The target was the uncharacterized protein Mb2035 from Mycobacterium bovis.

Target sequence: MLSKSKRSCRRRETLRIGEKMSAPITNLQAAQRDAIMNRPAVNGFPHLAETLRRAGVRTNTWWLPAMQSLYETDYGPVLDQGVPLIDGVAEVPAFDRTALVTALRADQAGQTSFREFAAAAWRAGVLRYVVDLENRTCTYFGLHDQTYMEHYAAVEPSGGAPTS

Starting minibinder: MTIKEKMKKAVQYYIDKAGRHSYDGYVALYQYVEQVFDKGATKEEMEKILKELEAINKKLGDPEVEKLLKEIREEI

A model of the two together, with the target as the first chain:
Amino acid sequence: MLSKSKRSCRRRETLRIGEKMSAPITNLQAAQRDAIMNRPAVNGFPHLAETLRRAGVRTNTWWLPAMQSLYETDYGPVLDQGVPLIDGVAEVPAFDRTALVTALRADQAGQTSFREFAAAAWRAGVLRYVVDLENRTCTYFGLHDQTYMEHYAAVEPSGGAPTS
Amino acid sequence: MTIKEKMKKAVQYYIDKAGRHSYDGYVALYQYVEQVFDKGATKEEMEKILKELEAINKKLGDPEVEKLLKEIREEI
Repeated sequence: MLSKSKRSCRRRETLRIGEKMSAPITNLQAAQRDAIMNRPAVNGFPHLAETLRRAGVRTNTWWLPAMQSLYETDYGPVLDQGVPLIDGVAEVPAFDRTALVTALRADQAGQTSFREFAAAAWRAGVLRYVVDLENRTCTYFGLHDQTYMEHYAAVEPSGGAPTS
Repeated sequence: MTIKEKMKKAVQYYIDKAGRHSYDGYVALYQYVEQVFDKGATKEEMEKILKELEAINKKLGDPEVEKLLKEIREEI
């Protein structure tokens, strides 16, 4: 099928306007913007996650130290490449559950930026983590099949069932 | 700097300080600013974006962002 897919075809440079406007990308970005504009004072991450789940996002994976993320959605996958935490070659840290939990609590308390959290998780030996939006879990993976998992609370979206 | 560049810089300050629960939303907002201006932003669209940026900074209170938003307000 040739002609119907090439709205961006005349562009030779990197992906830009037309290609970034695919349905999976547009849907994800709209949900992400909605989440920050309607974020509650408490339970910020559970609210973000529920907003994304309602928009069709099933899982979100982050790879460290690459700072690459994948959103698997009902409308197709979306990959986002951030700025890596390291440059060059690094020894992979041993998995340190106590350090990871410390980083998680600092993040949950609003004490760190995302990049600071990610760096602390990397130093704690996290190679990737997966948010399962259906089961409401965040699972952190280190070397030798070591893992740590937390559940996050369900939330009622503000646009949900009417109150009586 | 143009209005577009000032808005993107303001959002970049938000991205740099965002916690895990808001980082992706500010990245999406950055992309939205680019999309609107690439299509030829109307005054109404610029005003809507500026109001969103101002609302965010009322919560964050970043003085460098406040200066940028005041400049944008004068230029719209």

Nothing here was measured; both the structures and the effects on binding were computed predictions.

## Candidate 1: H21D, Q35E, A55S

As a result of H21D, Q35E and A55S, predicted affinity increased. In the binder's loop, H21 had hydrogen-bonded to target R39 and packed against R39, G44 and F45. Aspartate kept that packing and formed a salt bridge with R39, while binder R20 gained one with target D107. E35 gave up a hydrogen bond to target Q29, and S55 only grazed target M37. Charge pairing seemed the likeliest explanation, though no mutation was isolated. All three were carried forward.

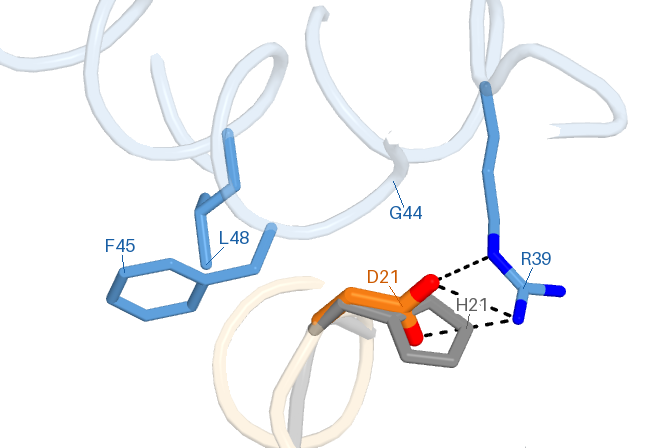
H21D beside target R39, G44, F45 and L48, with the old side chain gray, the new one orange and target residues blue. These views use one predicted model apiece and draw its polar contacts as dashes; only those that persist from model to model count as bonds in the text.

## Candidate 2: Y32Q

In the modelled complex, the Y32Q variant bound more favorably than the running best. Both side chains, on binder helix 2, lay against target R33, and binder E52 lost its salt bridge to that arginine, so the contacts did not explain the gain. Y32Q was kept.

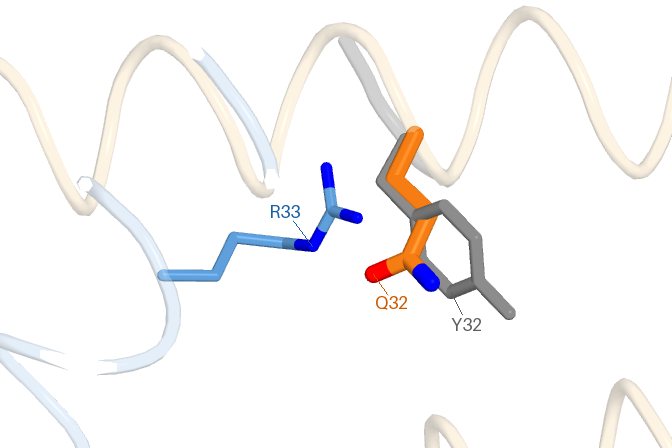
Y32Q beside target R33.

## Candidate 3: S22E, A28G, L29Y

Predicted binding after S22E, A28G and L29Y was weaker. E22 formed a salt bridge with target R39, and Y29 settled against target R33, I36 and M37. However, binder D21 stopped packing against R39, and G28 lost alanine's packing with target Q29 and Q32. Glycine may also have loosened helix 2. The set was dropped.

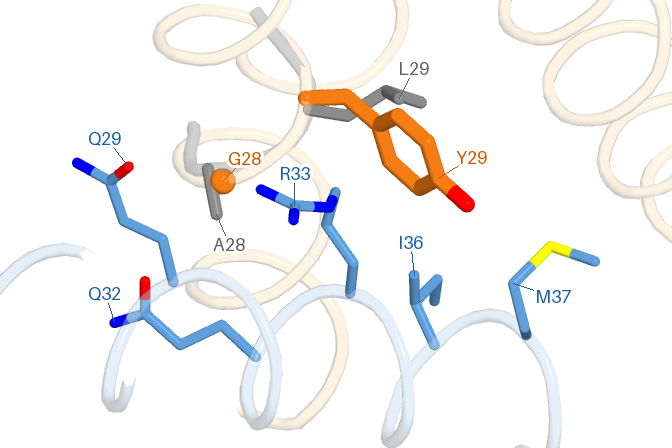
L29Y and A28G with target Q29, Q32, R33, I36 and M37.

## Candidate 4: S22A

S22A made predicted binding slightly weaker. The loop serine had only brushed target I36 and R39. Alanine leaned on R39, but binder D21 lost its packing there, Y23 its contact with target W62, and D24 its hydrogen bond to target Q32. These losses perhaps outweighed new contacts near the target's N-terminus, and serine stayed.

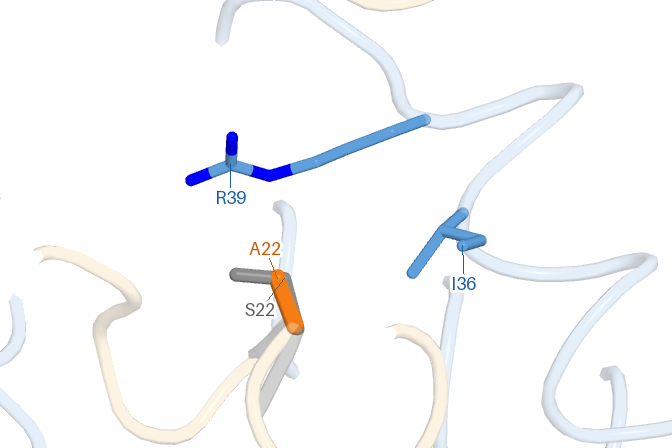
S22A beside target I36 and R39.

## Candidate 5: R20I, Q31L, I56Y

R20I, Q31L and I56Y were predicted to disfavor complex formation. Binder R20 had lain against target F45, F114 and F117, making a salt bridge with D107 and a hydrogen bond to Y140. Isoleucine kept the aromatic contacts and made a backbone hydrogen bond to D107, but lost both polar side-chain interactions, plausibly the main cost. L31 made little contact, and Y56 added packing with target I36. None was retained.

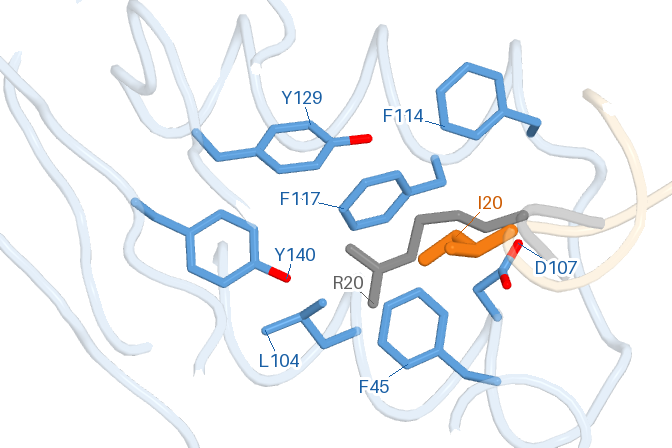
R20I among target F45, D107, F114, F117 and Y140.

## Candidate 6: E52M

With E52M, predicted affinity held. On helix 3, methionine rested against target M37 just as glutamate had, and the running best had no salt bridge left to lose at this position. The mutation was not adopted.

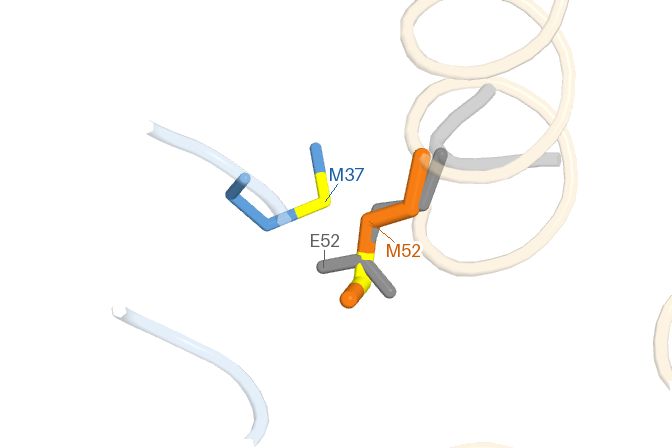
E52M beside target M37.

## Candidate 7: G25K, A28E, E35N

In simulations, the G25K, A28E and E35N variant bound about as favorably as the running best. K25 packed against target I36 but brought its positive charge near R33; E28 hydrogen-bonded to target Q29, and N35 lost contact with target M21. The binder shifted, its D16 gaining a salt bridge with target R115 as R20 lost the one with D107. Gains and losses may have cancelled, and the running best stood.

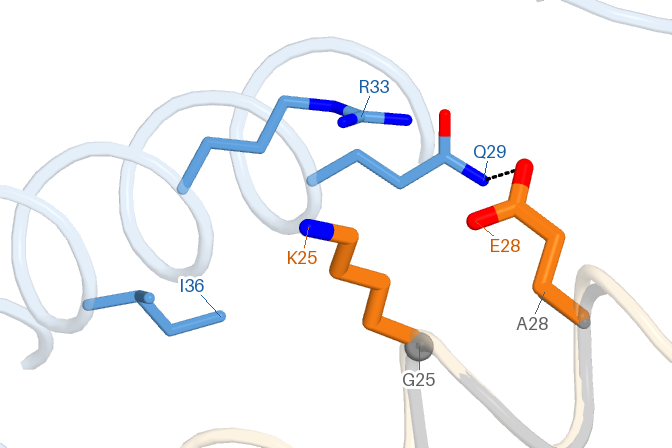
A28E and G25K near target Q29, R33 and I36, with the old binder laid onto the new pose.

## Candidate 8: K17N, G19V, G25E

Computed binding after K17N, G19V and G25E was far weaker. Binder K17 and G19 had skimmed the target around S113, and G25 had lightly touched target Q32, R33 and I36. Larger side chains may have fitted poorly in place of the glycines, but the variant could not be placed reliably, leaving the cause uncertain. It was discarded.

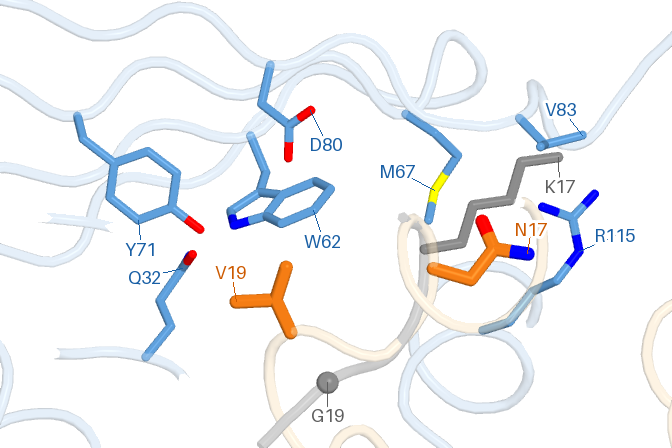
G19V and K17N with target residues including W62, V83 and R115, the old binder overlaid on the new pose.

## Candidate 9: A18D

A18D made modelled binding weaker. This loop position kept its backbone hydrogen bond with target F114 and added a salt bridge to R39, while binder D21 lost its packing against that arginine. As in candidate 3, a second carboxylate may have competed with D21. Alanine stayed.

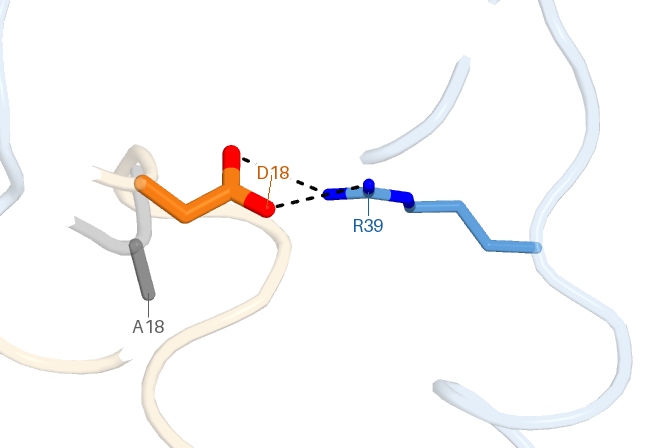
A18D beside target R39.

## Candidate 10: D21L, S22Y, E35S

D21L, S22Y and E35S were predicted to disfavor complex formation strongly. L21 lost the salt bridge with target R39 and lay against F45, L48, A49 and N60, while Y22 took up contacts with target R39 and G44. S35 no longer reached target M21. The pose shifted and binder D24 left target Q32, suggesting that the added bulk had displaced useful polar contacts. The set was rejected.

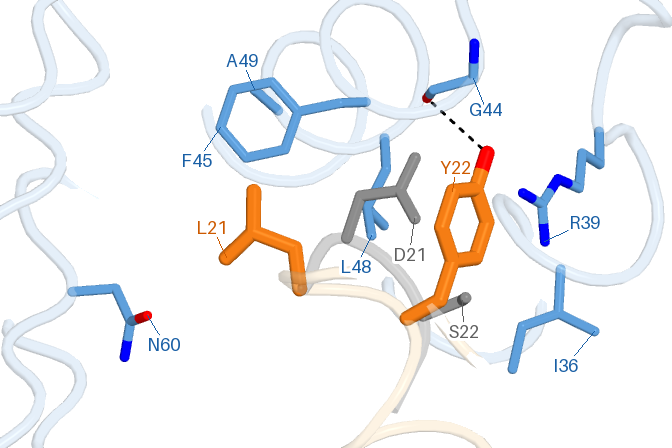
D21L and S22Y near target R39, G44, F45 and L48, with the old binder laid onto the new pose.

## Candidate 11: Q31N

Following Q31N, predicted affinity was essentially unchanged. On helix 2, glutamine had scarcely reached target Q29, whereas the shorter asparagine met target R10. Binder Q12 gained contacts near the target's N-terminus, possibly offsetting losses at binder Y23 and D24. Glutamine was retained.

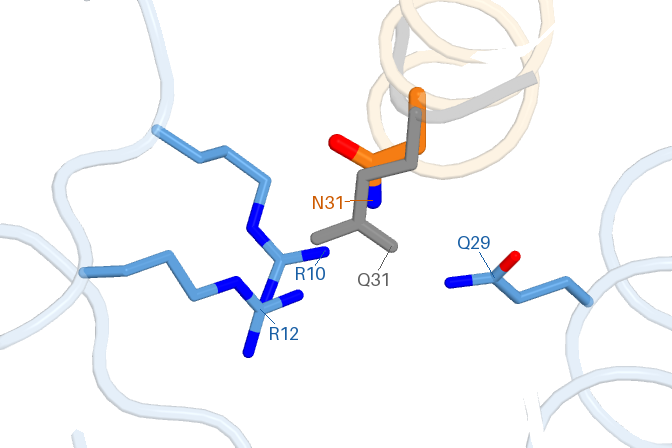
Q31N with target R10, R12 and Q29.

## Candidate 12: D21S, D24H, V27R

In the modelled complex, the D21S, D24H and V27R variant bound less favorably than the running best. H24 kept a hydrogen bond to target Y71 and exchanged the one to Q32 for one to W62, and R27 gained a salt bridge with target D80. S21, however, offered target R39 only a neutral hydrogen bond. Losing that charge pair may have outweighed the additions, and none was kept.

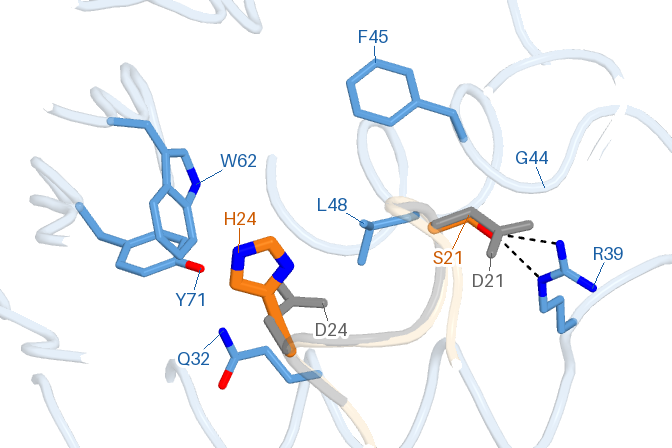
D24H and D21S with target Q32, R39, F45, W62 and Y71.

## Candidate 13: G19P, S22A, E52M

Predicted binding after G19P, S22A and E52M was slightly stronger. P19 and A22 touched the target only lightly, like their predecessors. M52 now packed against target R33 as well as M37, and binder D21 reached target L48. Neither S22A nor E52M had helped alone, which pointed to proline, perhaps stiffening the loop, or to the combination. This became the running best.

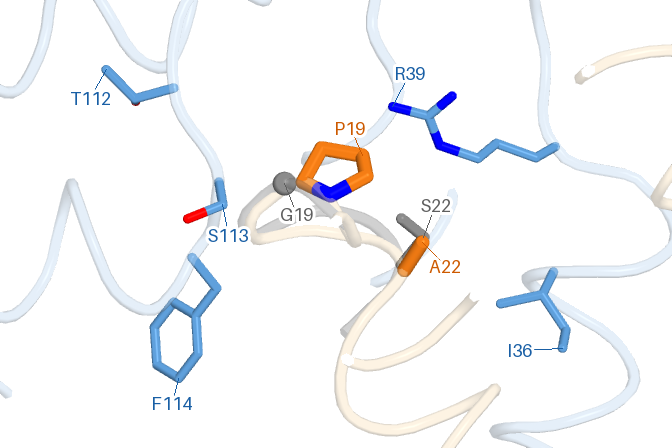
G19P and S22A with target I36, R39, T112, S113 and F114.

## Candidate 14: D21H, Y30F, E35K

D21H, Y30F and E35K made predicted binding far weaker. Histidine reduced the salt bridge with target R39 to a hydrogen bond, and binder R20 lost its bridge to target D107, reversing the pairings gained in candidate 1. Position 30 made no lasting contact either way, and K35's new contacts with target G18 and M21 apparently could not compensate. The set was dropped.

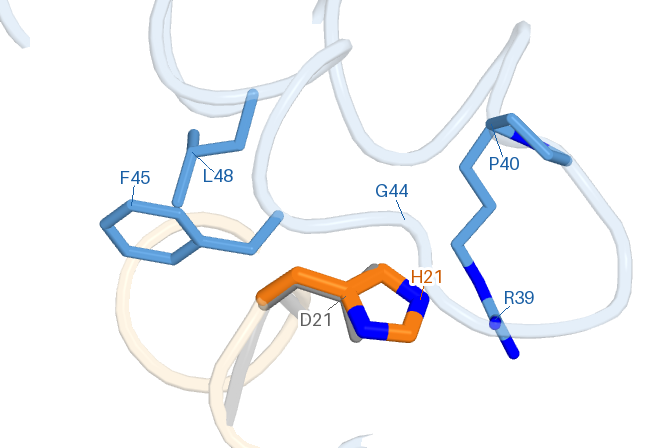
D21H beside target R39, G44, F45 and L48.

## Candidate 15: D21I, Y26W, M52L

D21I, Y26W and M52L were predicted to disfavor complex formation heavily. Isoleucine could not replace aspartate's charge at target R39. Binder Y26 had rested on target I36, and M52 on target R33 and M37, but no trustworthy pose emerged to show what their replacements did. The running best stood.

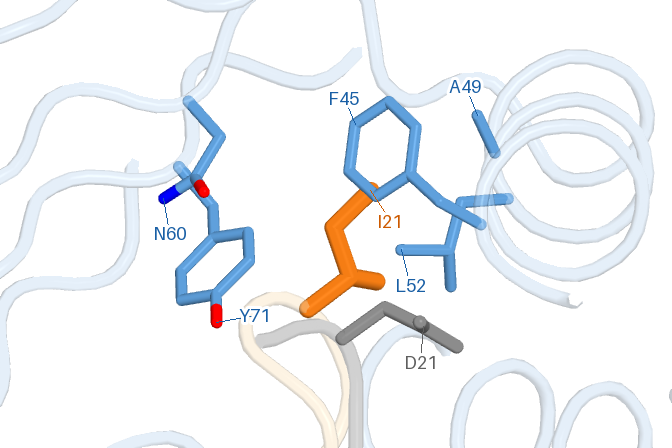
D21I with target F45, A49, L52, N60 and Y71, the old binder overlaid on the new pose.

## The overall best

Candidate 13 was the best design, with far stronger predicted binding than the start and a confidently modelled interface. It carried G19P, H21D, S22A, Y32Q, Q35E, E52M and A55S.

Final sequence: MTIKEKMKKAVQYYIDKAPRDAYDGYVALYQQVEEVFDKGATKEEMEKILKMLESINKKLGDPEVEKLLKEIREEI

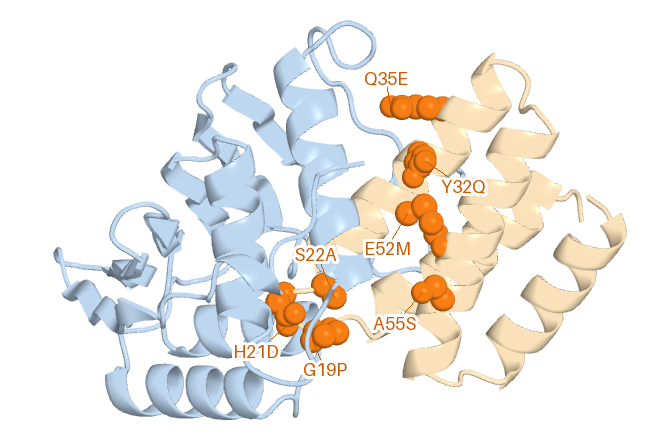
The final complex, with the target pale blue, the binder pale orange and side chains that differ from the start as orange spheres.

The predictions favored a binder loop with two complementary charges: arginine at 20, lying among the target's aromatic rings and reaching D107 and Y140, and aspartate at 21, paired with target R39. Beside them, binder A18 supplied a backbone hydrogen bond to target F114, and proline was accommodated at 19.

Along the helices, the favored design placed tyrosines at 23 and 26 against target W62, F114 and I36, aspartate at 24 against target Y71, and alanine at 28 against target Q29. Hydrophobic residues at 52 and 56 covered target M37, although methionine at 52 brought no gain alone. Glutamine in place of tyrosine at 32, facing target R33, was the only single mutation that improved predicted binding.

The predictions argued against replacing binder R20 or D21, though those replacements always came with other mutations. They also disfavored a second acidic side chain near target R39, at binder position 18 or 22, even when it formed a salt bridge of its own.